# A minibinder for a Cytophagales DUF4926 domain-containing protein

Target sequence: MKFKLFSRAVLTKDFPEYGLKKGDMGVIVEYVARSSAEDGYIIEIFDAQGQTVDVVPLMESDLEHPRPNTVLTYRELKRAA

Starting binder, 69 residues: SRDAEDRALLRRLKDRVGDFLADAAAASDRPPITVRVRLFGRRYAFWVEDGYFYLRDLRSGRVYALPLQ

The predicted pose of the binder on its target:
Amino acid sequence: MKFKLFSRAVLTKDFPEYGLKKGDMGVIVEYVARSSAEDGYIIEIFDAQGQTVDVVPLMESDLEHPRPNTVLTYRELKRAA
Amino acid sequence: SRDAEDRALLRRLKDRVGDFLADAAAASDRPPITVRVRLFGRRYAFWVEDGYFYLRDLRSGRVYALPLQ
């Protein structure tokens, strides 16, 4: 398992179905070993105030470790009604 | 109302992670994975069991369910 539970992870691509973009950050809240598919994780997405705004399943290849020397900024989420 | 909001959250979470959690449960004899989150200032737990997706409001103890299919 590439990501430890409760560590930060960064999206490697956009997920328009979730309103999420490459570079968005979340926290690993569960790991799922899958026998017939790529291993996956349940990711908790937080807003800048620390409130959970979504919980999504992502595959291991959809995630990367936060890089050093990066400064957090934020963007407004746009959600489908 | 709170009940209507909780039912909407139930449907959203089921659609997001329900099949994923069911897949994990089917591959193991382990107890169901229970995920805890704080949404809109309230604490919830959710899990899949026996073909149903459950959501529990941890303050009130109320439990909601939807079938996965």

The site combines a hydrophobic strand surface, including target Val32, Ile42, Val55, Val56 and Pro57, with acidic Asp54 and a largely polar loop from Ala33 to Ala37. The starting binder meets it mainly through its first helix.

All structures here are computed, and every statement about binding is a prediction from a modelled interface, not a measurement. Each mutant derives from the template, the best design so far.

## L21W and I33Y

Binder Leu21, in the helix, rests against target Ile42, and loop residue Ile33 against target Glu30. With both made aromatic, predicted binding is weaker. The mutant has no reliable placement, so crowding by the larger rings is only a possibility.

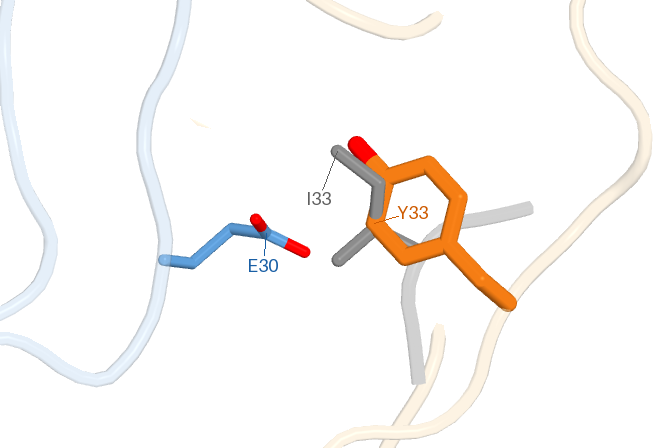
I33Y beside target Glu30, overlaid on the template's pose, with the old side chain gray, the new orange and the target blue. Here and below, any dashes link polar atoms that lie close in one sampled model; the discussion ignores those that don't recur across predictions.

## R12D, F20L and R38G

Binder Arg12 forms a salt bridge with target Asp54, Phe20 covers target Val32, Gly40, Ile42 and Pro57, and strand residue Arg38 hydrogen-bonds through its backbone to target Thr52. Predicted affinity decreases, and the pose is uncertain. Asp12 may repel target Asp54, while glycine could loosen the strand.

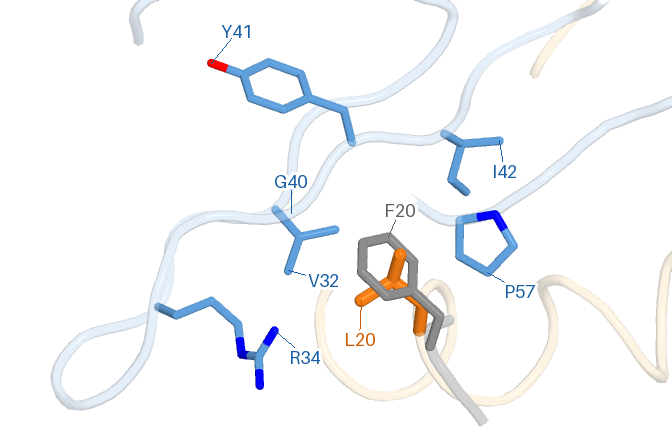
F20L among target Val32, Ile42 and Pro57.

## L13G, L21F and A24P

Binder Leu13 and Leu21 contact target Val55 and Ile42 respectively, while Ala24 grazes target Val32. Predicted binding is far weaker, and no dependable pose emerges. Glycine within the helix and proline just beyond it may disturb the backbone.

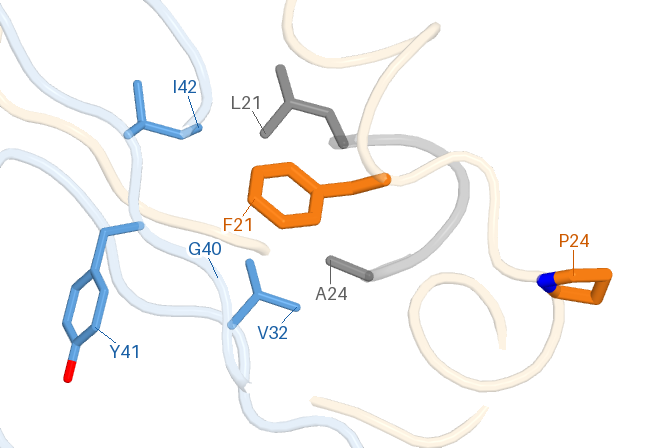
L21F and A24P near target Val32 and Ile42.

## R12Y, F20N and I33H

These substitutions replace the binder's salt-bridging Arg12, its Phe20 on the hydrophobic surface and its Ile33 beside target Glu30. The mutant loses predicted affinity. Its placement is unresolved, though polar asparagine seems poorly suited to the surface that phenylalanine covers.

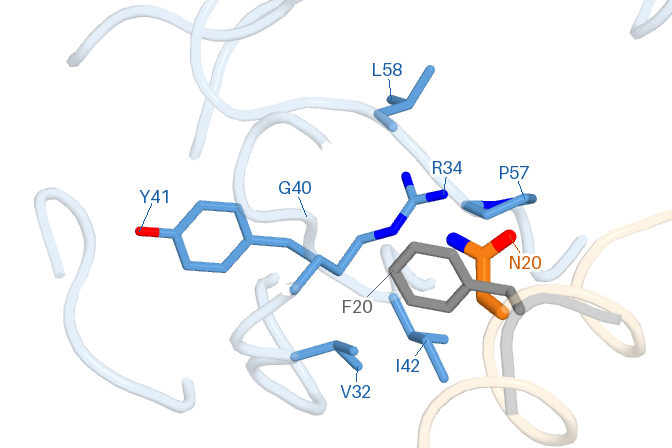
F20N overlaid on the template's pose, near target Val32, Ile42 and Pro57.

## R12N and V37R

Binder Arg12 pairs with target Asp54, and strand residue Val37 lightly brushes target Glu44, Thr52 and Val55. Binding is predicted to weaken. Without a trustworthy pose, the lost charge pair and the bulk of Arg37 are both plausible causes.

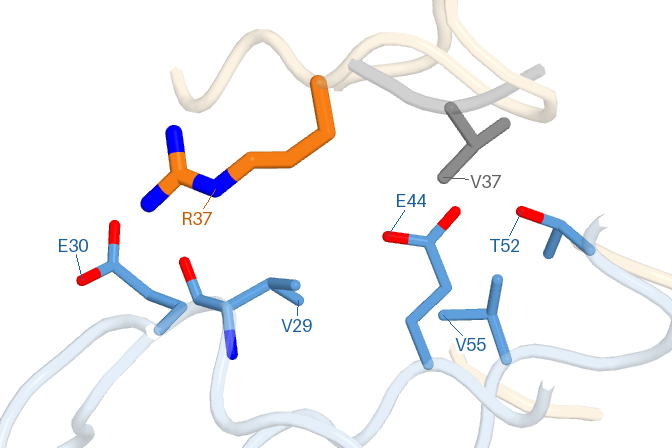
V37R overlaid on the template's pose, near target Glu44, Thr52 and Val55.

## F20L, R38Q and L39T

Binder Phe20 changes along with Arg38 and Leu39, which both contact target Thr52. Predicted affinity is essentially unchanged, and the template stays. Leu20 retains target Val32 and Pro57, Gln38 keeps a backbone hydrogen bond to target Thr52, and binder Val37 gains target Val55. Leucine apparently preserves enough hydrophobic cover in this combination.

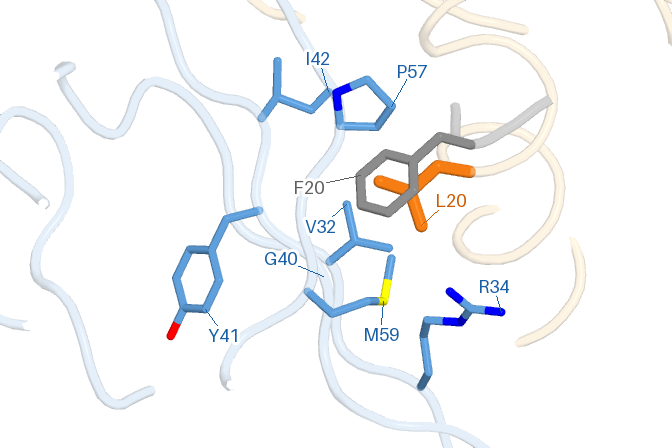
F20L with target Val32, Ile42 and Pro57.

## A27S, I33V and R38E

Binder loop residue Ala27 has no lasting partner, Ile33 meets target Glu30, and Arg38 bonds to target Thr52. Predicted binding is stronger, and this mutant becomes the template. The Ser27 backbone hydrogen-bonds to target Ser35, Val33 keeps the Glu30 contact, and Glu38 only skims the target. The new loop bond may outweigh the lost strand bonds, but no substitution is isolated.

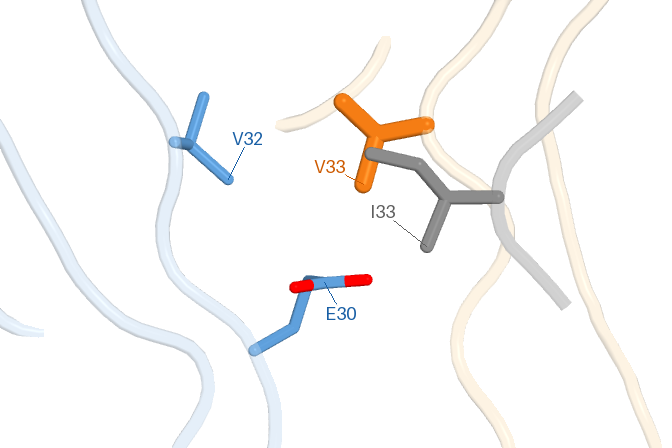
I33V beside target Glu30 and Val32.

## V17F and T34I

In the helix, binder Val17 now touches target Ile42, Val56 and Pro57, while loop residue Thr34 grazes target Glu30. Predicted affinity increases, and both substitutions are carried forward. Phe17 also reaches target Val55, while Ile34 remains marginal. Binder Arg16 gains a hydrogen bond to the target Val55 backbone and contacts with Val56 and Pro57. The ring probably fills this surface better, although binder Leu13, Val35 and Leu39 lose contacts.

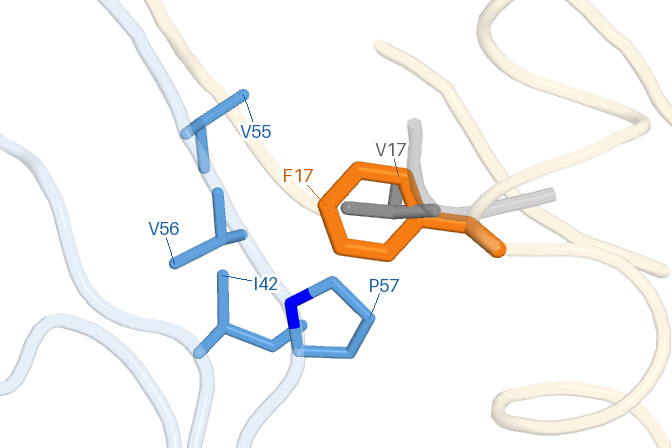
V17F against target Ile42, Val55, Val56 and Pro57.

## F17W and D23E

Binder Phe17 lies on the hydrophobic strands, while helix residue Asp23 forms a salt bridge with target Arg34 and hydrogen-bonds to target Ser35 and Ser36. The result is weaker predicted binding. Trp17 keeps the same partners, but Glu23 merely leans on target Arg34 and Ala37. Its extra methylene probably moves the carboxylate out of the polar network.

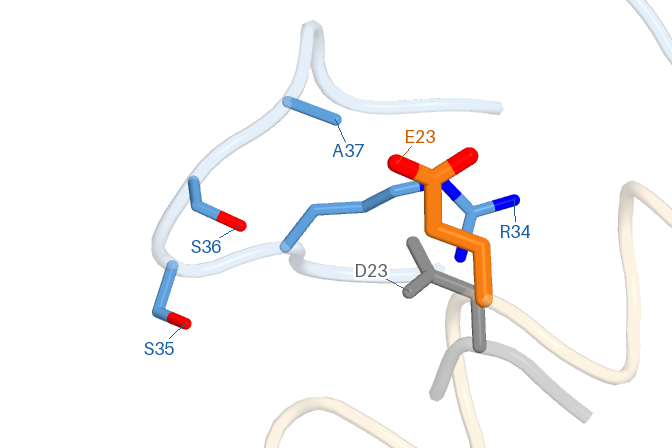
D23E beside target Arg34, Ser35, Ser36 and Ala37.

## R16M and F17Y

Binder Arg16 lies along target Tyr18, Val56 and Pro57, pairs with Asp54 and bonds to the Val55 backbone, next to binder Phe17 on the strands. Predicted affinity falls sharply. Met16 keeps the packing but neither polar bond, while Tyr17 adds hydrogen bonds to the target backbone at Val55 and Val56. Losing arginine's bonds is a likely cause, though burying a hydroxyl could also be costly.

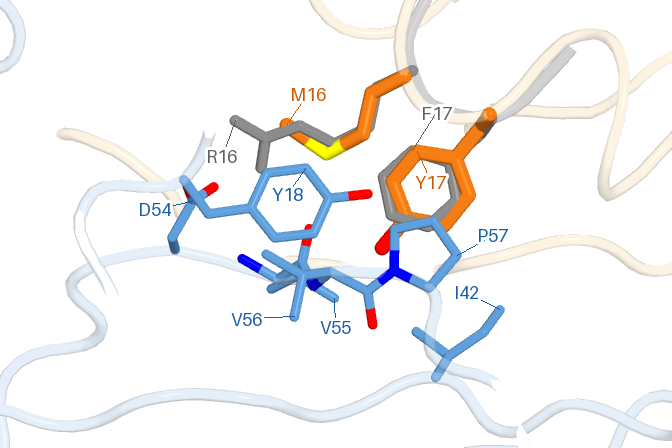
R16M and F17Y with target Tyr18, Ile42 and Asp54 through Pro57.

## R16L and E38A

Binder Arg16, the partner of target Asp54, changes with Glu38, which scarcely reaches target Glu44 and Thr52. Predicted binding is much weaker. Leu16 retains only target Tyr18, and Ala38 stays peripheral, which points to position 16. As in the preceding mutant, binder Arg12 pairs with target Asp54, apparently without compensating.

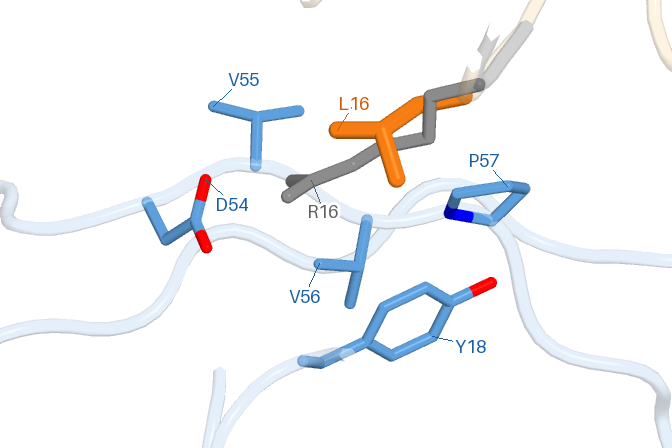
R16L near target Tyr18, Asp54 and Val55.

## R16V and F20I

Binder Arg16 holds target Asp54 and Val55, while Phe20 spreads across target Val32, Arg34, Gly40, Ile42, Pro57 and Met59. A large decrease in predicted affinity follows, with no credible pose. Both replacements are shorter and β-branched, so they may sacrifice reach and helix stability as well as arginine's charge.

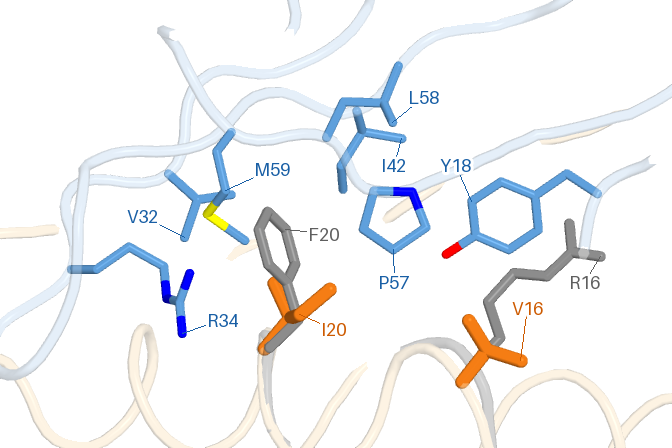
R16V and F20I overlaid on the template's pose, near target Tyr18, Val32 and Pro57.

## A24E and A25I

Just past the helix, binder Ala24 brushes target Val32 and Ala33, and Ala25 makes no persistent contact. Predicted binding strengthens, giving a new template. Glu24 settles against target Val32. Ile25 forms a backbone-to-backbone hydrogen bond with target Ala33 and lies along Ala33, Arg34 and Ser35. Together they probably fasten the binder's loop to the target's.

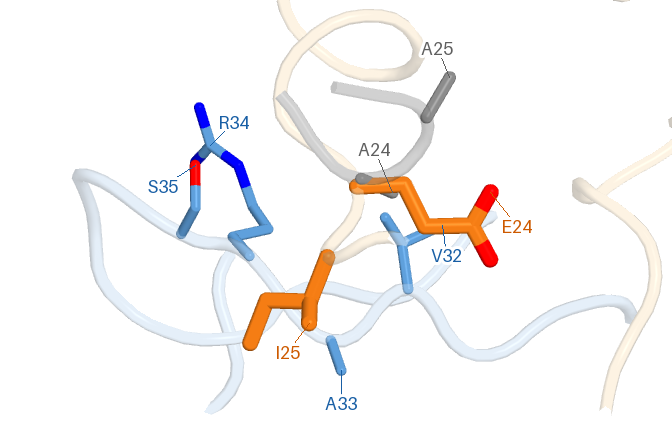
A24E and A25I along target Val32 through Ser35, with the previous binder overlaid on the new pose.

## E24A and I25V

Binder Glu24 contacts target Val32, and Ile25 follows the target loop. Shortening both lowers predicted affinity. Val25 preserves isoleucine's contacts, whereas Ala24 makes only glancing ones, so position 24 is the likelier cause.

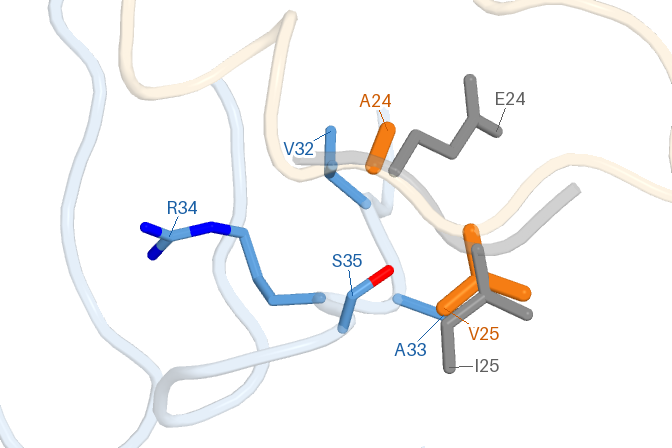
E24A and I25V beside target Val32 through Ser35.

## L21M and F46V

Binder Leu21 now only grazes target Val32 and Ile42, and Phe46, in the second strand, has no stable target contact. Predicted binding is far weaker. Neither new residue engages the target, and binder Arg16 loses target Val56. These small changes do not explain the size of the loss, which may reflect disturbed packing within the binder.

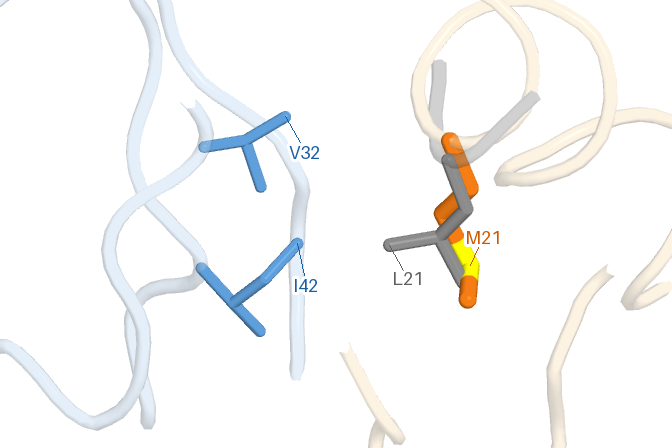
L21M near target Val32 and Ile42.

## I25V and V33A

Binder Ile25 lines the target loop, and Val33 touches target Glu30. Predicted affinity holds about level, and the template is retained. Both smaller residues keep their partners. Valine thus seems adequate at 25, supporting the inference that E24A caused the earlier loss.

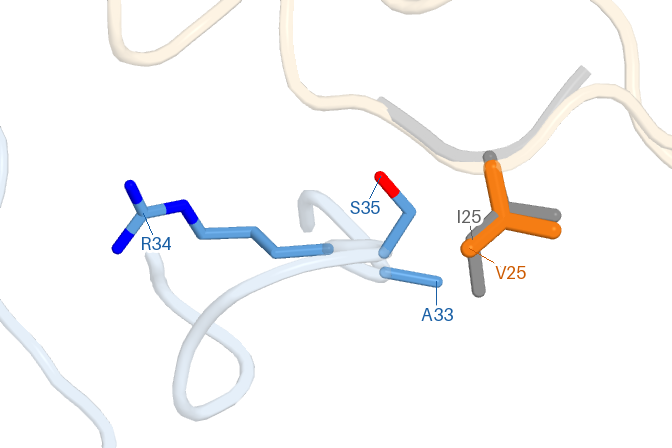
I25V against target Ala33, Arg34 and Ser35.

## F17Y and D23H

Binder Phe17 covers the hydrophobic strands, and Asp23 bonds along the target loop from Arg34 to Ala37. Predicted affinity decreases steeply, and the mutant cannot be placed reliably. Histidine probably cannot reproduce the carboxylate's network, and the tyrosine hydroxyl may add a penalty.

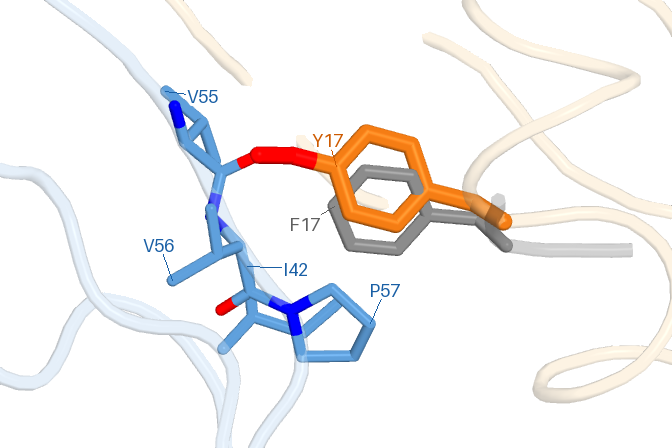
F17Y with target Ile42, Val55, Val56 and Pro57.

## The final design

The best design carries V17F, A24E, A25I, A27S, I33V, T34I and R38E. Its predicted binding is far stronger than the starting binder's, and its interface is modelled with confidence.

Final sequence: SRDAEDRALLRRLKDRFGDFLADEIASSDRPPVIVRVELFGRRYAFWVEDGYFYLRDLRSGRVYALPLQ

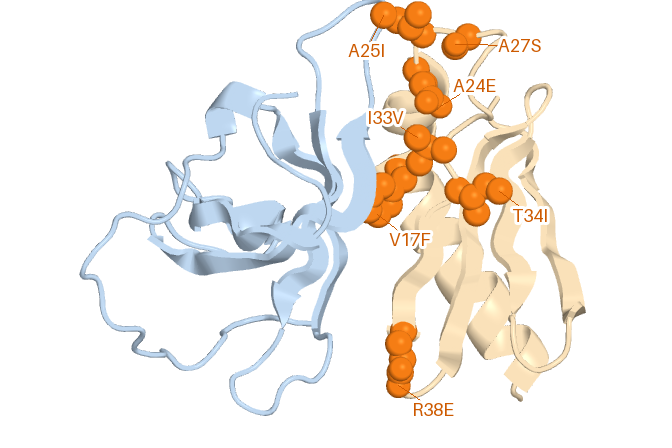
The final complex, with the target pale blue, the binder pale orange and side chains that differ from the start as orange spheres.

## What the target wants

The predictions favor a helix with a hydrophobic center and polar anchors on either side. Binder Phe17 and Phe20 cover the surface around target Ile42 and Pro57, though leucine can serve at 20. Arginine at 16 reaches both target Asp54 and the Val55 backbone, while a short carboxylate at 23 engages target Arg34 and the adjoining serines. Beyond the helix, the models favor glutamate at 24 against target Val32 and isoleucine or valine at 25 along the target loop. Binder valines 33, 35 and 37 add packing against target Glu30, Ile42 and Val55.

Because substitutions come in groups, individual roles remain inferences. The predictions disfavor mutants that replace Arg16 or Asp23, put tyrosine at 17 or asparagine at 20, introduce glycine or proline in or beside the helix, or alter Leu21 and Phe46, which may support the binder's own fold.